Binder design against a CC/Se motif family (seleno)protein from Bacillaceae

Target sequence: MLVNVNSETRQWIRKNGGAVTLSPFQPFGRSSRSLIDVELSFEKPVEAEGYHLIEVKDIQVYVHPSLEVKKAAAIKINGYGPFRHLSVSGFKRFKKKSVI

Starting minibinder sequence: SLNMLKRLLRYMNQKFGVERYTKRILKIVEKHPSLAEIAIEKVRGVLMEAYERGMKSSMAEETAEELEDIIKELAREAQ

Folding the sequences together gives this model.
């Protein structure tokens, strides 16, 4: 698995401890409209041995094994000025489909 | 729970870059833990609307400010 992290984004990660963790997250819970998306955290995972560790230059990217790459995975800076933030792309996001 | 609220607010910021609002919302609820479940409901409502209707970043800032104002008022009523 390859995760693209450009120089500016790596600098941001270094300022926040040098590691990021990508985990599955259900923002709406287990409702019929549940979405499984990707949560980004600067904390190392509690059980790091269960995660894929990808070293990107001088930073560490922990990836939960249930995450599947849809296209080239990336962590990027989005937004301008005070609204700058890290975003994640390239992983599959699962949506519950109606059985009927 | 307060943990779920923290994760939801982190996720909201990851999508919209509204950290200054989500940080303030979390601080309010940390002082008034009884608000955690209603705050979760409000944050999920914002995220669901954004998901279904394609909310843009500029509209997300306005919505985040309104959400903070709602939580502030609820905290005042709880005192």
């Amino acid at each position: 698995m390859l995760v693209n992290v450009n120089s500016e984004t790596r600098q941001w990660i270094r300022k926040n401890g040098g590691a990021v963790t990508l985990s599955p997250f259900q923002p709406f819970g287990r409702s019929s409209r549940s979405l499984i998306d990707v949560e980004l955290s600067f904390e190392k995972p509690v059980e790091a041995e269960g995660y894929h560790l990808i070293e990107v230059k001088d930073i560490q990217v922990y990836v939960h094994p249930s995450l599947e790459v849809k296209k080239a995975a990336a962590i990027k800076i989005n937004g301008y000025g005070p609204f700058r933030h890290l975003s994640v792309s390239g992983f599959k996001r699962f949506k519950k489909k109606s059985v009927i | 729970s307060l943990n779920m609220l923290k994760r939801l607010l982190r996720y909201m910021n990851q999508k919209f870059g509204v950290e200054r609002y989500t940080k303030r919302i979390l601080k309010i609820v940390e002082k008034h833990p009884s608000l955690a479940e209603i705050a979760i409901e409000k944050v999920r409502g914002v995220l669901m609307e954004a998901y279904e209707r394609g909310m843009k970043s500029s509209m997300a800032e306005e919505t985040a400010e309104e959400l903070e104002d709602i939580i502030k008022e609820l905290a005042r009523e709880a005192q």

All structures and binding outcomes here are computational predictions, and none has been measured.

Round 1. The interaction made by the binder's L8D variant is predicted to lose much of its strength against the baseline, which is the starting design. L8, in helix 1, rests against the target's F25 and P27, while the aspartate variant cannot be placed reliably on the target. A short, charged side chain probably covers this nonpolar patch poorly and is costly to bury. L8 stays.

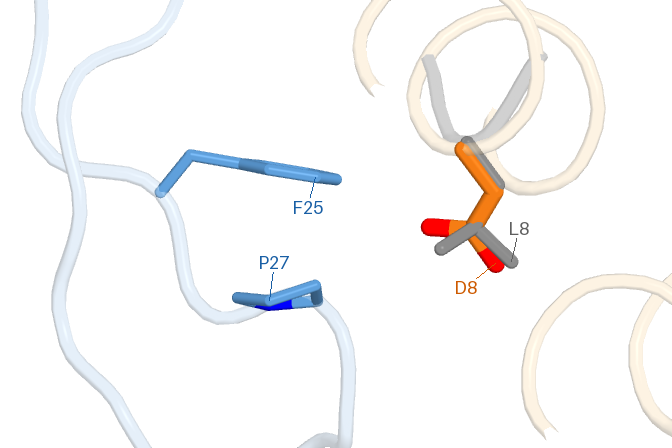
L8D laid onto the baseline's pose near target F25 and P27, with the old side chain in gray, the new one in orange and target residues in blue. Here and below, any dashes link polar atoms that lie close in one sampled model; the text follows the consensus of the predictions, so the two can differ.

Round 2. What L8W does to predicted binding is weaken it sharply. Tryptophan keeps the position hydrophobic, yet the model finds no dependable arrangement for the complex. The space that leucine fills beside the target's F25 and P27 may be too tight for an indole, suggesting that shape matters as well as polarity. The baseline keeps its leucine.

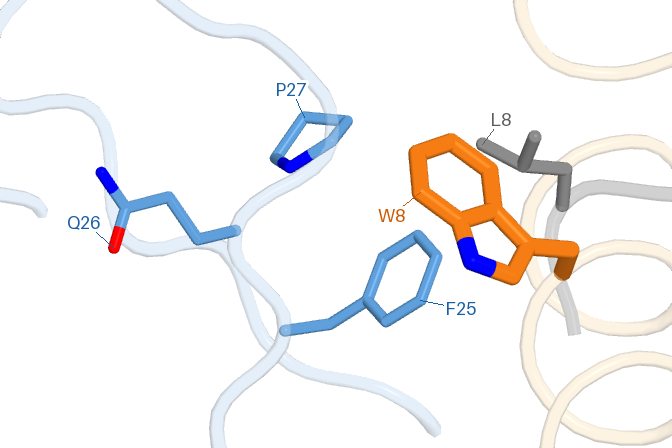
L8W with target F25, Q26 and P27.

Round 3. For R44W, the model expects binding to fall steeply. R44, in binder helix 3, hydrogen bonds to the backbone of the target's P27 and lies against F28. With tryptophan, the binder's placement becomes uncertain. An aromatic ring could in principle pair with F28, but it is unlikely to reproduce arginine's flexible reach to the loop backbone. R44 is retained.

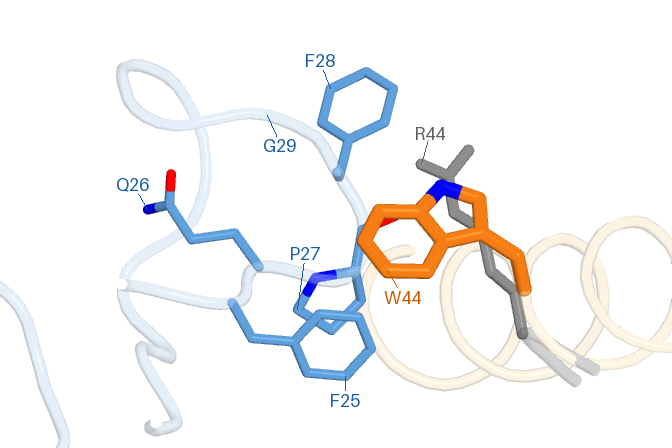
R44W beside target residues F25 through G29.

Round 4. The R44N variant's modelled interaction is far weaker than the baseline's, and again no clear binding mode emerges. Asparagine can donate hydrogen bonds, but is probably too short to reach the target's P27 backbone while covering F28. Both replacements also remove a positive charge, so length and charge cannot be separated. The arginine stays.

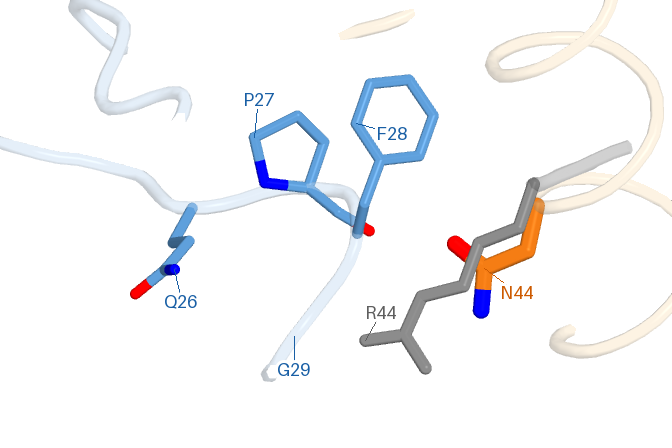
R44N beside target Q26, P27, F28 and G29.

Round 5. What K15I does to predicted binding is leave it about as is. K15, in binder helix 1, forms a salt bridge with the target's D37 but also sits near the like charge of R93. Isoleucine has neither interaction and only grazes H85. The lost attraction and the relieved repulsion may roughly cancel. The substitution is not carried forward.

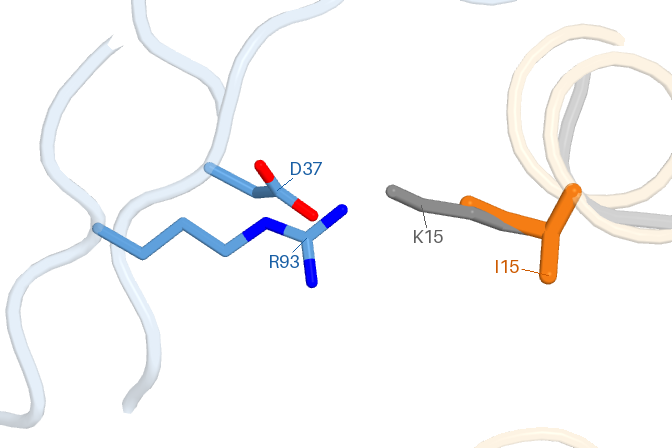
K15I with target D37 and R93.

Round 6. For Q14Y, the model expects a large drop in binding. Q14, in binder helix 1, hydrogen bonds to the backbone of the target's V38 and L40 and leans on E39. The tyrosine variant has no trustworthy docked position. An amide can both donate and accept hydrogen bonds along a strand's backbone, and a bulky ring probably cannot fit in the same way. Q14 remains.

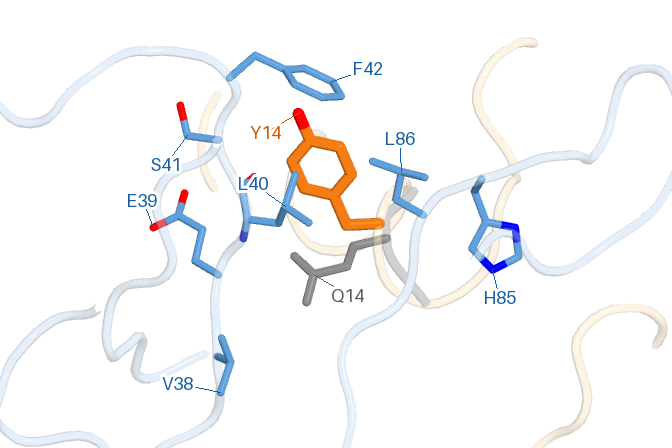
Q14Y with target V38 through F42, H85 and L86.

Round 7. The interaction made by the Y11K variant is predicted to lose a great deal of strength. Y11, in binder helix 1, covers the target's F25, P27 and D37 and hydrogen bonds to D37. Lysine might seem a natural partner for that aspartate, but the model cannot settle on a complex. The likely loss is the broad ring over the nonpolar patch. Y11 is kept.

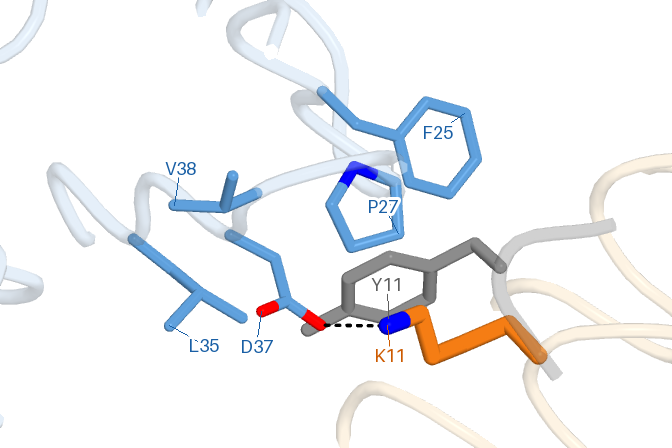
Y11K with target F25, P27, L35, D37 and V38.

Round 8. Together, Y11E and F16T weaken predicted binding severely and leave the binding mode unresolved. Glutamate removes the ring from the target's F25 and P27 and would bring a like charge toward D37. F16, at the end of binder helix 1, makes only glancing contact with the target's H85. Round 7 makes position 11 a plausible cause, but threonine may contribute too. Neither substitution is kept.

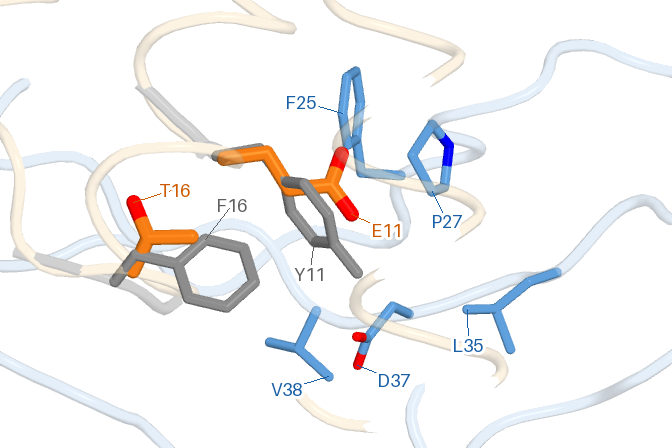
Y11E and F16T, laid onto the baseline's pose, with target F25, P27, L35, D37 and V38.

Round 9. For Q14H, the model expects binding to fall, though less than with tyrosine. The complex is again too uncertain for new contacts to be read. Histidine can donate and accept hydrogen bonds, but its rigid ring may not present them to the target's V38 and L40 backbone as glutamine's amide does. The baseline is unchanged.

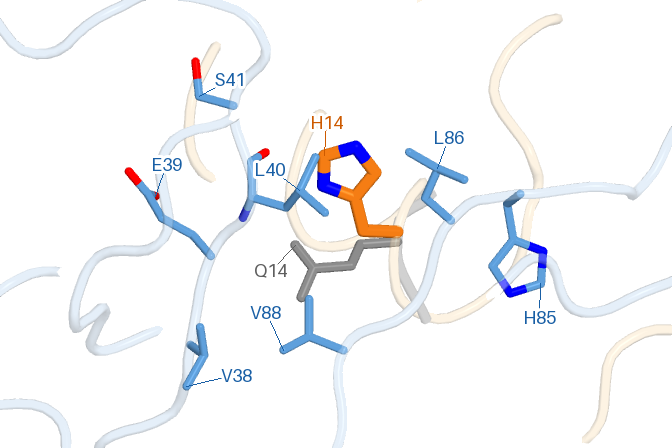
Q14H with target V38 through S41, H85, L86 and V88.

Round 10. The interaction made by the Y51E variant gains greatly in predicted strength over the baseline. Y51, in binder helix 3, lies against the target's F28, L35 and K95 and hydrogen bonds to K95. Glutamate gives up the L35 contact, keeps F28 and forms salt bridges with R93 and K95. An acid appears to suit this positively charged area better than a ring does. Y51E becomes the baseline.

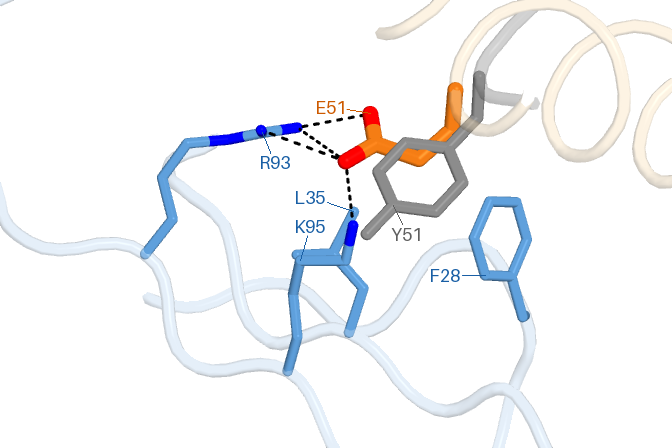
Y51E with target F28, L35, R93 and K95.

Round 11. What L8M does to predicted binding is weaken it greatly. Methionine contacts the target's F25 and P27 just as leucine does, so the local contacts do not explain the loss. Farther away, the salt bridges from binder E51 to target K95 and from binder E52 to target R33 disappear. The longer, unbranched side chain may shift how the helices sit. L8 stays.

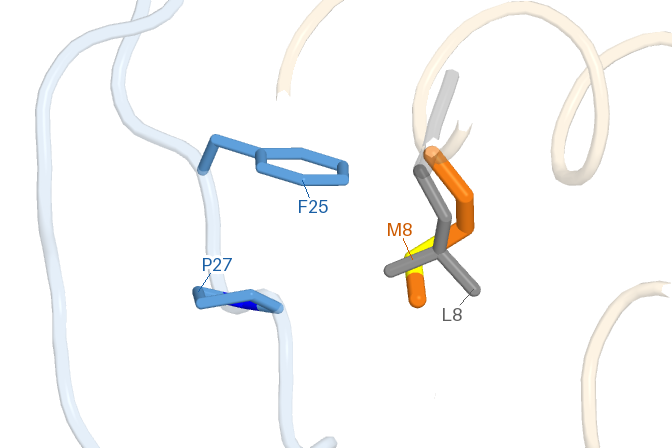
L8M with target F25 and P27.

Round 12. For K15H, the model expects binding to fall. Histidine gives up the salt bridge to the target's D37 and only brushes D37 and H85. New contacts from binder M4 to target F25 and from binder R10 to target S41 do not rescue it. Isoleucine lost the same bridge without a clear penalty, so the difference may lie in histidine itself or in the changed baseline. K15 is retained.

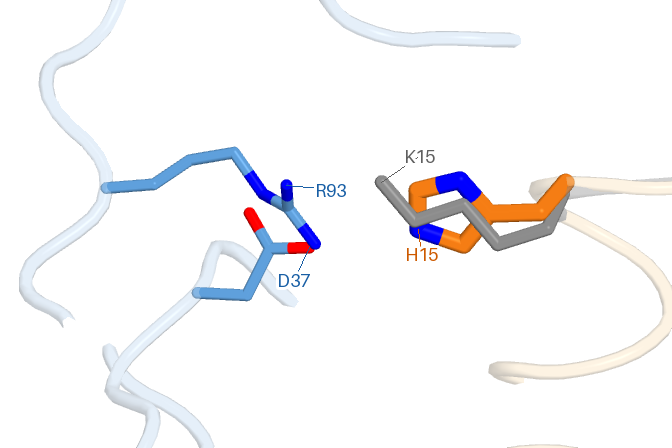
K15H with target D37 and R93.

Round 13. The G17M variant's interaction is predicted to be far weaker than the baseline's. G17 sits in the binder loop after helix 1, lightly touching the target's P82, F83 and H85. With methionine, the model loses a definite placement. A side chain could crowd the target here, or the turn may need backbone angles that glycine adopts most easily. G17 stays.

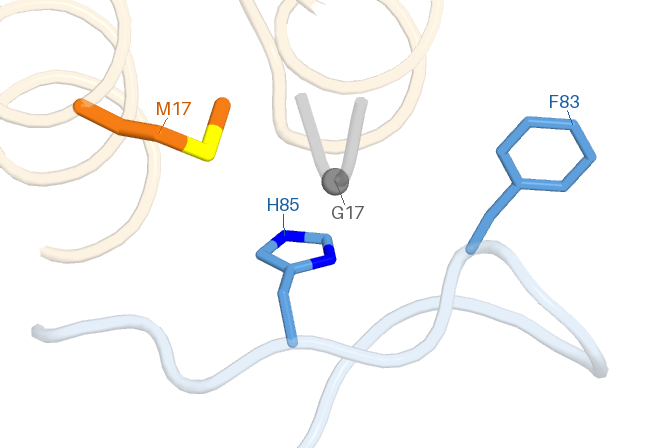
G17M laid onto the baseline's pose, with target F83 and H85.

Round 14. What M4F does to predicted binding is strengthen it. M4, near the start of binder helix 1, has no consistent contact with the target, whereas phenylalanine settles against F25. Binder M48 also picks up contact with the target's R33. The new ring plausibly extends the nonpolar surface that L8 and Y11 already present to F25. M4F joins Y51E in the baseline.

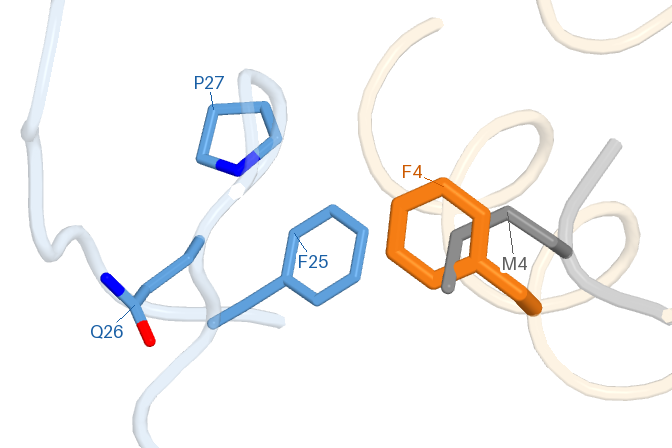
M4F with target F25, Q26 and P27.

Round 15. For Q14N with F16Y, the model expects binding to rise. The shorter N14 keeps the hydrogen bond to the target's L40 backbone and its own main-chain bond to H85. It gives up V38 and E39 and nestles against L40. Y16, like F16, only skims the target's F83 and H85. A compact amide may fit the strand well, but neither substitution is tested alone, so the gain belongs to the pair. Both enter the baseline.

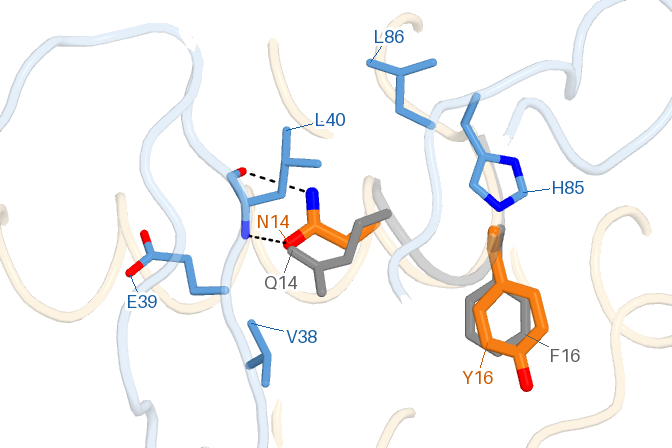
Q14N and F16Y, with target V38, E39, L40, H85 and L86.

Round 16. The variant carrying K15L and A60V loses much of the baseline's predicted strength and has no well-defined position on the target. In the baseline, K15 forms a salt bridge with the target's D37 and a main-chain hydrogen bond to H85, while A60, in binder helix 4, sits against the target's F83. Leucine removes the charge, and valine may crowd F83. Either or both could be responsible, and neither is kept.

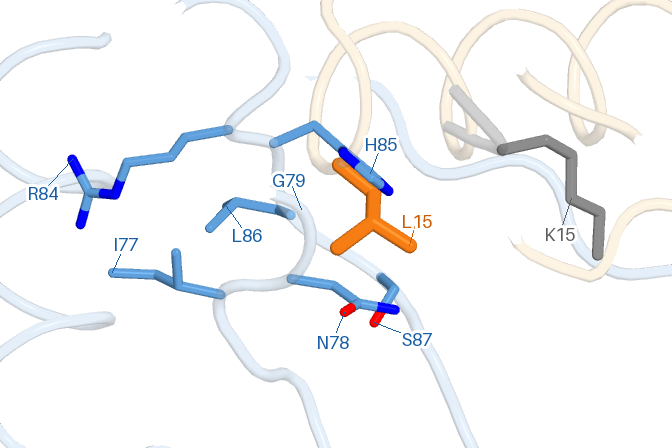
K15L laid onto the baseline's pose, with target I77 through G79 and R84 through S87.

Round 17. What E61P does to predicted binding is leave it essentially as is. E61, in binder helix 4, touches the target's Y80 and F83 and hydrogen bonds to Y80. Proline keeps only F83, which suggests that the Y80 interaction adds little. Proline often disrupts helices, but may be tolerated this near the start of one. The baseline keeps E61.

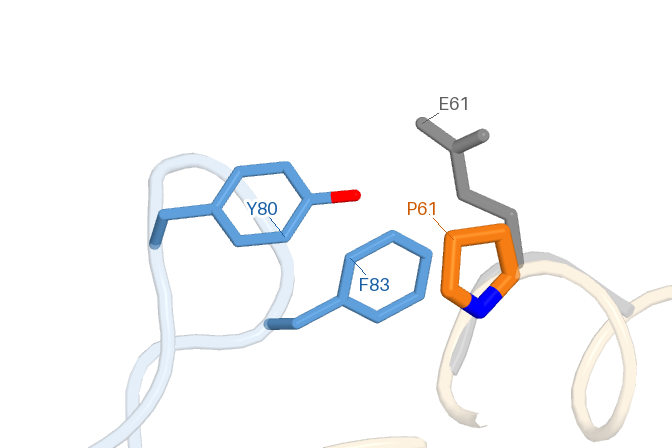
E61P with target Y80 and F83.

Round 18. For E51D, the model expects binding to hold. In the current baseline, E51 contacts the target's F28, but its earlier salt bridges are no longer evident. Aspartate keeps F28 and bridges to R93 and K95, with no clear gain. Since either acid serves, negative charge near this basic area may matter more than any particular pairing. E51 stays.

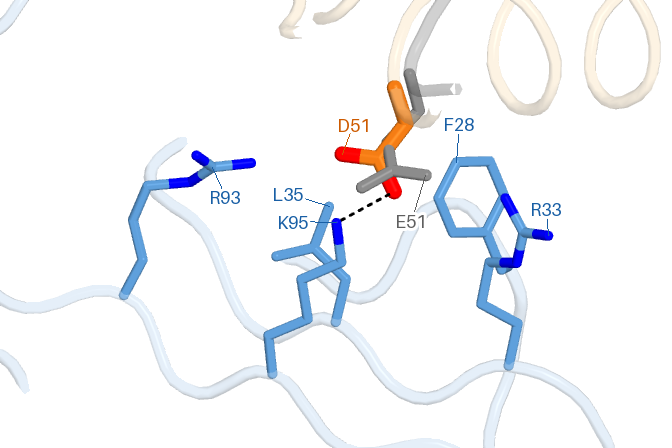
E51D with target F28, R33, L35, R93 and K95.

The best design overall is the baseline from round 15, carrying M4F, Q14N, F16Y and Y51E. It is predicted to bind far more strongly than the starting design, and its interface is modelled with confidence.

Final sequence: SLNFLKRLLRYMNNKYGVERYTKRILKIVEKHPSLAEIAIEKVRGVLMEAEERGMKSSMAEETAEELEDIIKELAREAQ

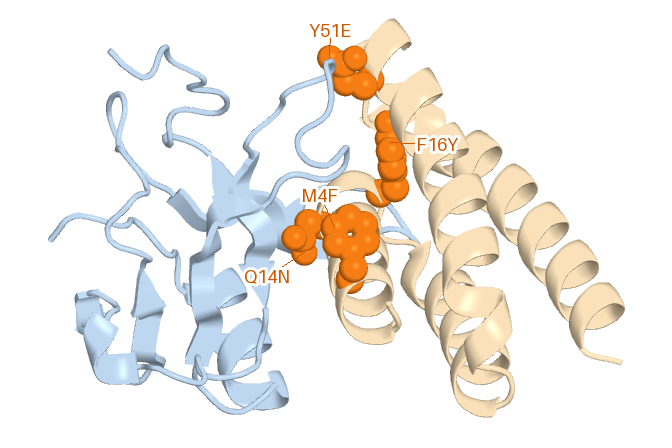
The final complex, with the target in pale blue, the binder in pale orange and side chains that differ from the start as orange spheres.

The predictions favor a closely fitted nonpolar surface over the target's F25 and P27: phenylalanine at binder position 4, leucine at 8 and tyrosine at 11, which also hydrogen bonds to the target's D37. They favor arginine at binder position 44, reaching the target's P27 backbone and joining binder L47 and M48 around F28. Along the target's strand at L40, they favor an amide at position 14, with asparagine doing best when paired with Y16. At position 51 they favor an acid, glutamate or aspartate, near the target's R93 and K95.

The final model also pairs binder R7 with target E39, R10 with E39 and E43, and E52 with R33, although those binder positions are untested. Binder K15 pairs with target D37, but isoleucine does about as well in the starting design. The target's F83 is met by binder V18, A60, E61 and A64, and position 61 tolerates proline.

The predictions argue against aspartate, tryptophan or even methionine at binder position 8, a charge in place of Y11, rings at 14, histidine at 15, methionine in place of G17, and tryptophan or asparagine at 44. They also disfavor K15L combined with A60V.